# Editing a nanobody against a response regulator receiver protein

The target is a response regulator receiver protein from the Terrabacteria group.

Target sequence: MLVPNHSPLILVVEDAPDNQVLVEQVFQDSGYQVTCIQDGQAALDWLETNHPNLILLDLSLPEIDGWEVARQLKASDRTAQIPIIAVTAHAMKGDKESAIASGCDDYLTKPLDIDLLEACVKLWLDKQWEEDS

Starting nanobody, numbered sequentially: QVQLQESGGGLVQAGGSLRLSCAASGSIAGFNHMGWYRQAPGKQRELVAVIINSLSYDADSVKGRFTISRDNAKNTVYLQMDSLRPEDTAVYYCNAESYSGGVYEYWGQGTQVTVSS

All structures and binding changes here are a model's predictions rather than experimental observations.

## Asn53→His and Tyr57→Val

In the binder's CDR2, Asn53 grazes target Lys127, while Tyr57 rests against helix residues Ala119, Lys122 and Leu123. Together, these edits seem to diminish predicted affinity sharply. The mutant cannot be placed reliably. Valine may be too short to cover the helix, though His53 could also contribute.

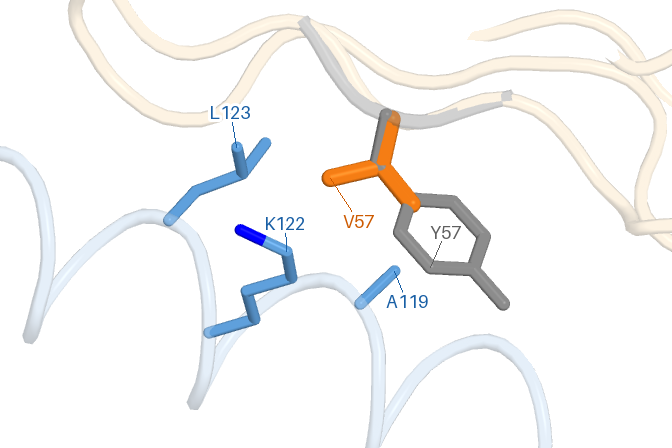
Tyr57→Val overlaid on the template's pose near Ala119, Lys122 and Leu123, with the old side chain gray, the new one orange and target residues blue. These views use one predicted model apiece and draw its polar contacts as dashes; some don't hold up in repeat predictions, and the text doesn't count them.

## His33→Asn

His33 in CDR1 hydrogen-bonds to target Asp106 and touches Cys120. Predicted affinity for the target: much worsened. No dependable pose emerges. The shorter asparagine probably cannot serve both contacts.

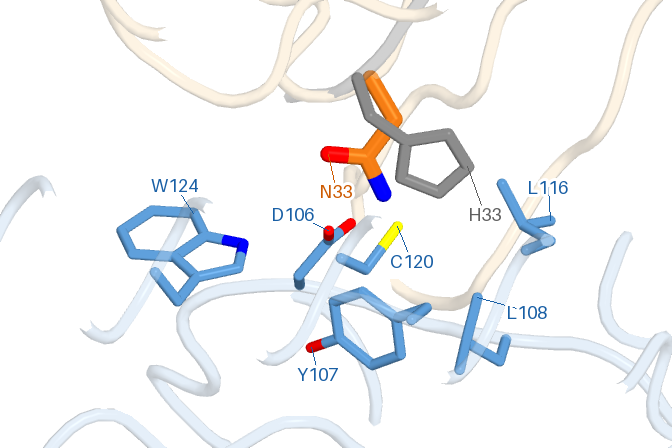
His33→Asn overlaid on the template's pose near target Asp106 and Cys120.

## Tyr57→Trp

This edit enlarges the ring lying against target Ala119, Lys122 and Leu123. Relative to the template, predicted binding improves. Trp57 keeps Ala119 and Leu123, while binder Leu47 gains target Leu116 and binder Tyr99 gains target Ala99. The broader ring likely suits this nonpolar patch. This mutant becomes the template.

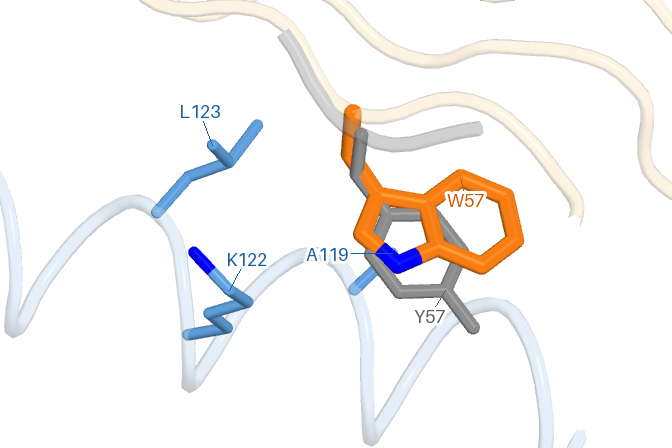
Tyr57→Trp beside target Ala119, Lys122 and Leu123.

## Leu55→Arg and Tyr99→Met

Leu55 in CDR2 touches target Asp126 and Lys127; Tyr99 in CDR3 touches target Trp67, Ala99 and Tyr107. The mutant is predicted to bind more loosely than the template. The binder shifts: Arg55 forms a salt bridge with target Asp105 but approaches the like-charged Lys74, and Met99 moves to Leu116, Ala119 and Cys120. Binder Asn32 and His33 each lose a contact, so the rearrangement may cost more than it gains.

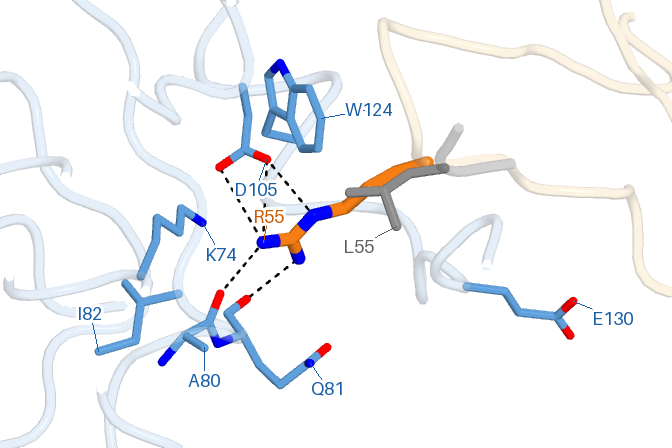
Leu55→Arg near target Lys74, Asp105 and Trp124, with the old binder overlaid on the new pose.

## Leu55→Ser and Tyr99→Gln

Here polar residues replace the leucine beside target Asp126 and Lys127 and the tyrosine beside Trp67, Ala99 and Tyr107. With these edits in place, predicted binding falls. Ser55 only brushes the target, Gln99 retains just Tyr107, and binder Asn32 and Glu97 lose hydrogen bonds. Reduced contact at either edited position could be responsible.

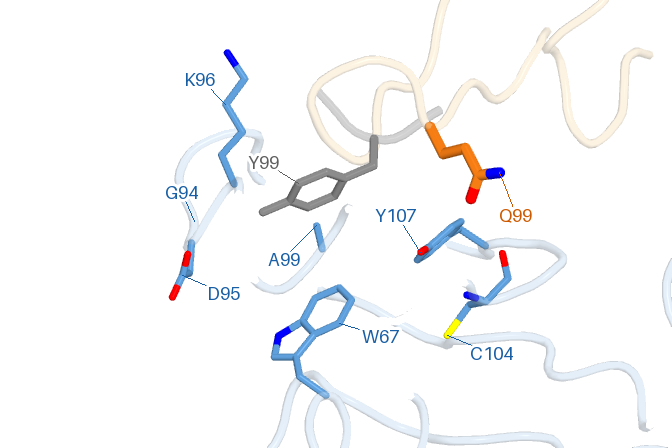
Tyr99→Gln near target Trp67, Ala99 and Tyr107.

## Ser56→Thr

Ser56 in CDR2 makes only glancing contact with target Leu123. The edit seems to leave predicted affinity intact. Threonine is just as peripheral, so its extra methyl probably has little to bury. The template keeps serine.

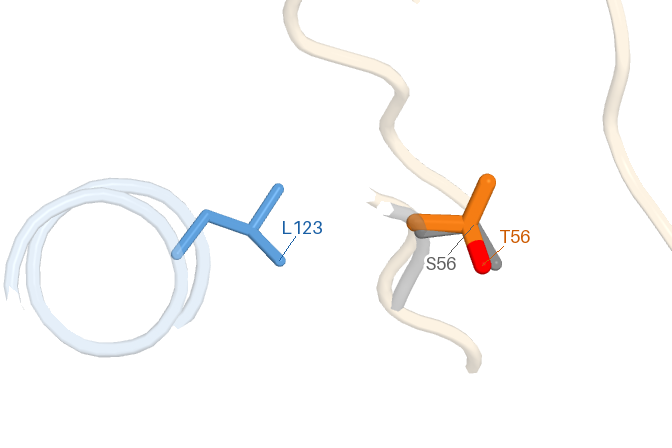
Ser56→Thr beside target Leu123.

## Glu97→Asn and Tyr99→Met

In CDR3, Glu97 hydrogen-bonds to target Thr109, and Tyr99 meets target Trp67, Ala99 and Tyr107. Modelled affinity for the target: improved. Asn97 lies against Tyr107 and hydrogen-bonds to its backbone, while Met99 contacts Trp67, Cys104, Asp106 and Tyr107. A neutral amide and a flexible nonpolar chain may fit this acidic strand's surroundings better, but their contributions cannot be separated. Both join the template.

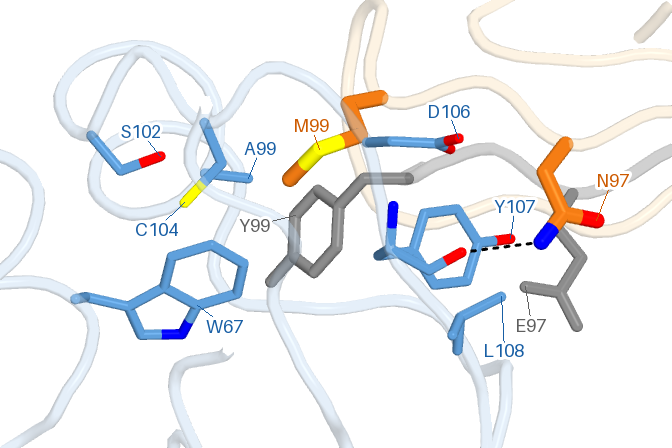
Glu97→Asn and Tyr99→Met near target Trp67, Cys104, Asp106 and Tyr107.

## Ser56→Lys

A long, charged side chain replaces the serine skimming target Leu123. Relative to the template, predicted binding is essentially unchanged. Lysine also just skims Leu123, presumably leaving its charge in solvent. It is not kept.

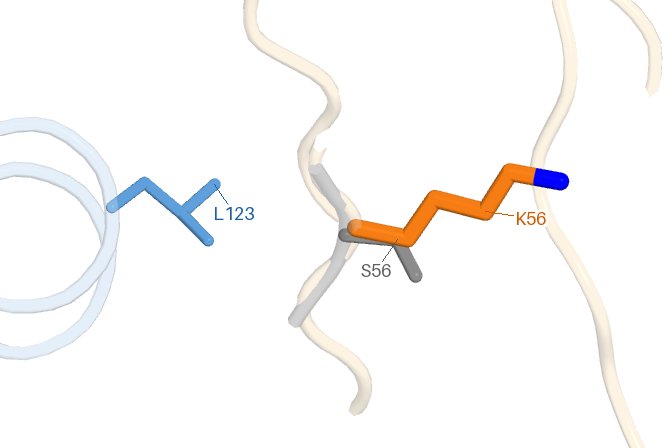
Ser56→Lys beside target Leu123.

## Ile51→Leu and Ser56→Asn

Both original CDR2 residues sit at the fringe of target Leu123. This mutant is predicted to bind far more loosely. Leu51 has no stable target contact, and Asn56 stays marginal. Binder Asn32 trades its hydrogen bond to the target's Asp105 backbone for one to Asp106, and binder Val50 loses Ala119. These changes hardly explain so large a drop; altered loop shape is one possibility.

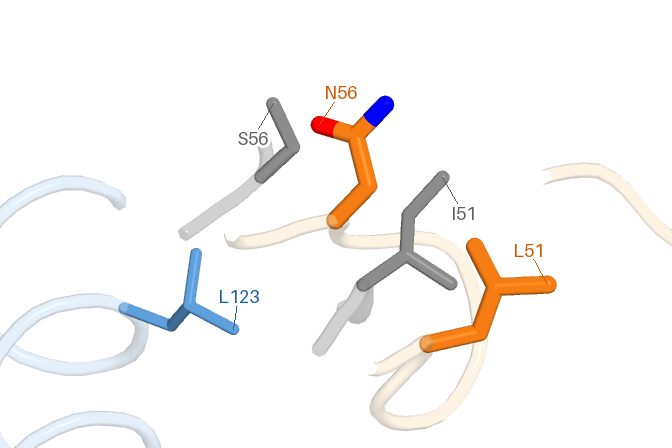
Ile51→Leu and Ser56→Asn near target Leu123.

## Trp57→Ile

Trp57 covers target Ala119 and Leu123. With isoleucine in place, predicted binding falls steeply. The model finds no convincing pose. Along with the valine mutant, this suggests that hydrophobicity is insufficient here and a broad aromatic face matters.

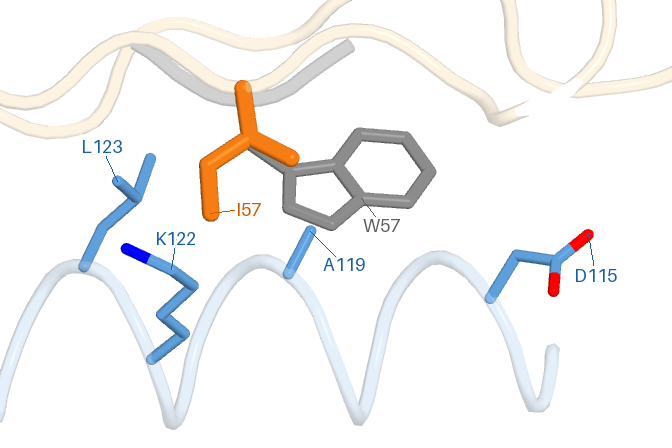
Trp57→Ile overlaid on the template's pose near target Ala119 and Leu123.

## Leu55→Phe

In the template, Leu55 lies against target Asp126, Lys127 and Glu130. The edit seems to preserve predicted affinity. Phenylalanine meets the same residues, and this charged surface probably offers little reward for a larger nonpolar group. Leucine stays.

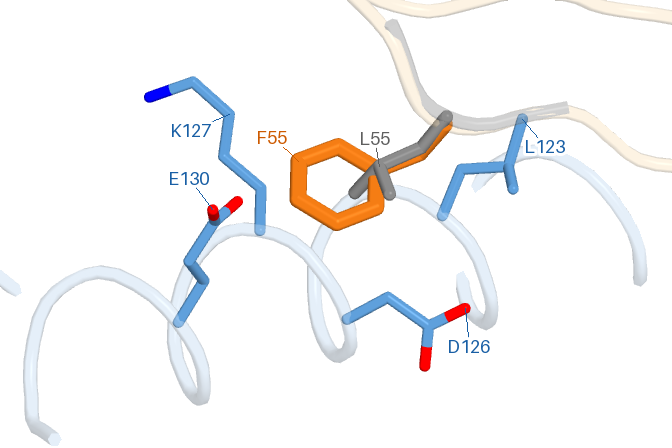
Leu55→Phe beside target Asp126, Lys127 and Glu130.

## His33→Arg and Leu55→Arg

His33 bonds to target Asp106 and touches Cys120, while Leu55 meets Asp126, Lys127 and Glu130. Predicted affinity for the target: maintained. Arg33 forms a salt bridge with Asp106, hydrogen-bonds to the Tyr107 backbone and reaches Leu116 and Cys120. Arg55 keeps leucine's neighbors and bonds to the Leu123 backbone. However, binder Asn32 loses its hold on Asp105 and Asp106, and Val50 loses Ala119, perhaps cancelling the gains. Neither edit is kept.

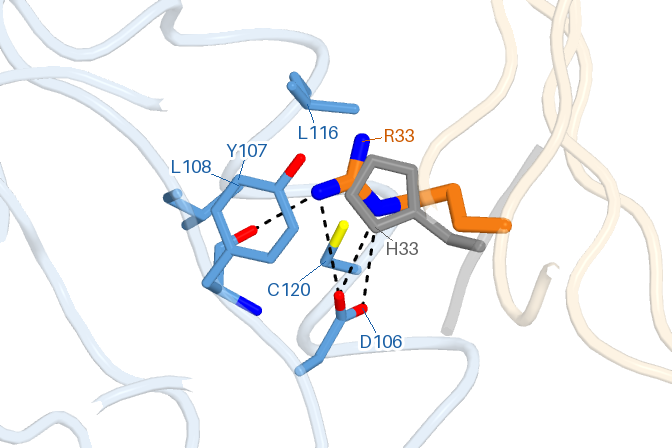
His33→Arg near target Asp106, Tyr107, Leu116 and Cys120.

## Asn32→Phe

Asn32 in CDR1 hydrogen-bonds to the backbone of target Asp105 and touches Asp106. Relative to the template, predicted binding deteriorates. Phe32 contacts both aspartates, but its ring cannot supply that hydrogen bond and is probably a poor match for their charges.

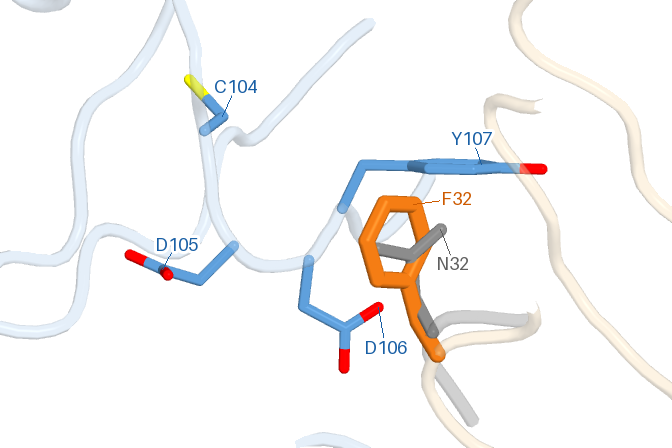
Asn32→Phe beside target Asp105 and Asp106.

## Val50→Ala and Gly101→Glu

Val50 in CDR2 sits against target Ala119 and Leu123, and Gly101 in CDR3 grazes Lys96. The mutant is expected to bind more loosely. The pose shifts, Ala50 has no consistent target contact, and Glu101 merely brushes Lys93. Binder Asn32 also loses Asp105 and Asp106. Weaker helix packing is a plausible cause, though replacing a flexible glycine may matter too.

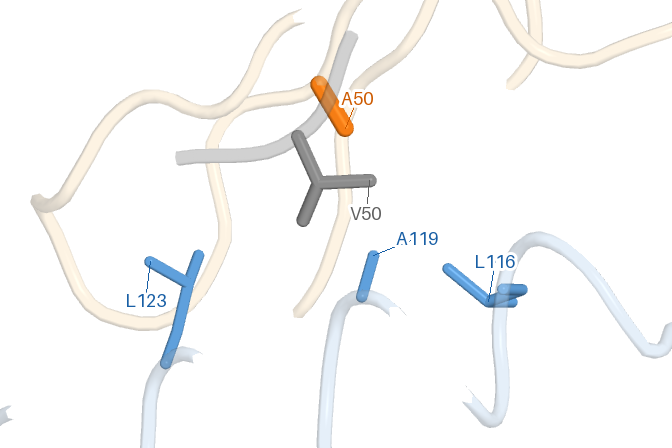
Val50→Ala near target Leu116, Ala119 and Leu123.

## Ile51→Met and Val103→Phe

Ile51 is at the edge of target Leu123, while Val103 in CDR3 touches Trp67 and Tyr107. With both edits in place, predicted binding stays level. Met51 remains peripheral. Phe103 reaches target Leu59, Met92, Ile100, Ala101 and Tyr107 and makes a backbone hydrogen bond with Met92. The contacts don't explain why this brings no gain, and the template stands.

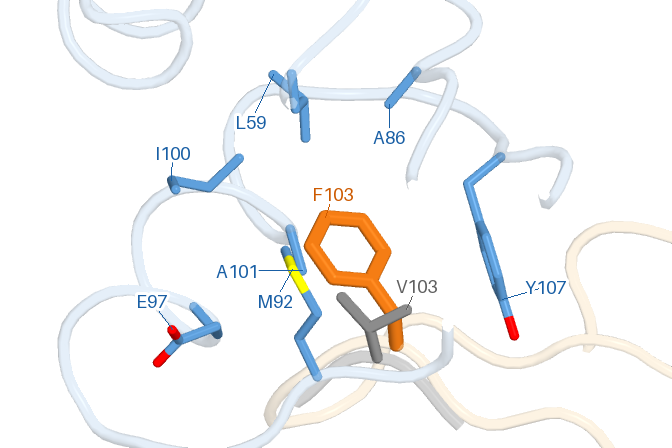
Val103→Phe among target Leu59, Met92, Ile100, Ala101 and Tyr107.

## Ser56→Thr and Tyr104→Gln

Ser56 grazes target Leu123, and Tyr104 in CDR3 hydrogen-bonds through its backbone to target Tyr107. The pair seems to enhance predicted affinity. Both contacts persist, leaving the gain unexplained. Thr56 alone was neutral on an earlier template, which points tentatively to Gln104. Both edits are kept.

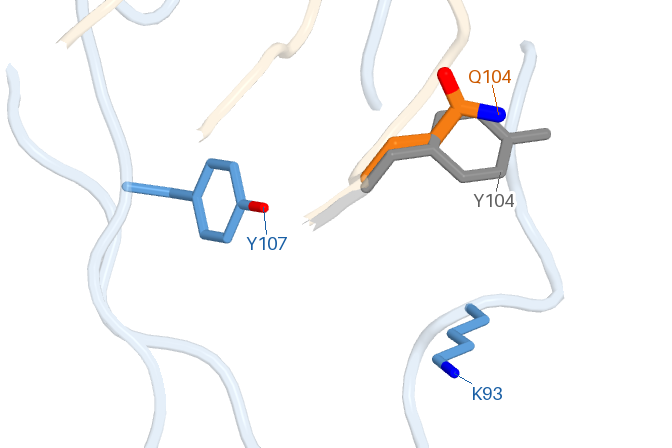
Tyr104→Gln near target Lys93 and Tyr107.

## The resulting design

This last mutant is the best overall, carrying Ser56→Thr, Tyr57→Trp, Glu97→Asn, Tyr99→Met and Tyr104→Gln. It is predicted to bind far better than the starting nanobody, with a confidently modelled interface.

Final sequence: QVQLQESGGGLVQAGGSLRLSCAASGSIAGFNHMGWYRQAPGKQRELVAVIINSLTWDADSVKGRFTISRDNAKNTVYLQMDSLRPEDTAVYYCNANSMSGGVQEYWGQGTQVTVSS

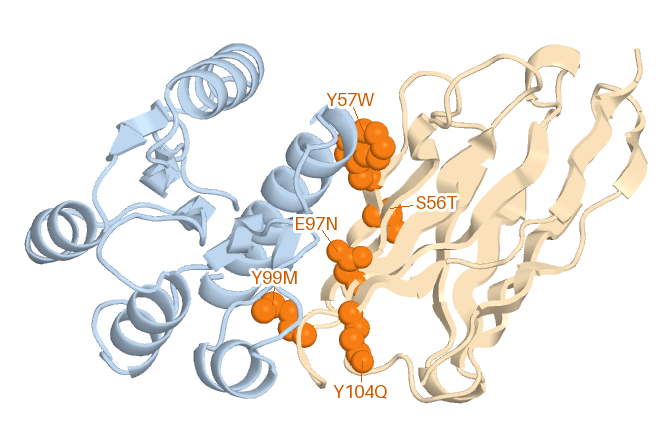
The final complex, with the target pale blue, the binder pale orange and side chains that differ from the start as orange spheres.

## What this target wants

On the target helix bearing Ala119 and Leu123, the predictions favor a large aromatic at binder position 57, with tryptophan the best tried. Nonpolar Leu47, Val50 and Ile52 cover the surrounding surface from target Leu116 to Trp124.

At target Asp105 and Asp106, they favor hydrogen-bond donors: binder Asn32, and a residue at 33 long enough to reach both Asp106 and Cys120. Histidine does this, as does arginine when tested alongside Arg55.

Around target Tyr107 and Trp67, they favor binder Asn97 paired with Met99, supported by nonpolar contact from position 103 and backbone hydrogen bonds from Gln104 and Glu105.

Extra bulk at binder position 55 or positive charge at 56 offers little predicted benefit. The predictions argue against smaller aliphatic residues at 57, asparagine at 33 and phenylalanine at 32. The Leu51/Asn56, Ala50/Glu101, Ser55/Gln99 and Arg55/Met99 pairs are also disfavored, although no single edit within them can be blamed.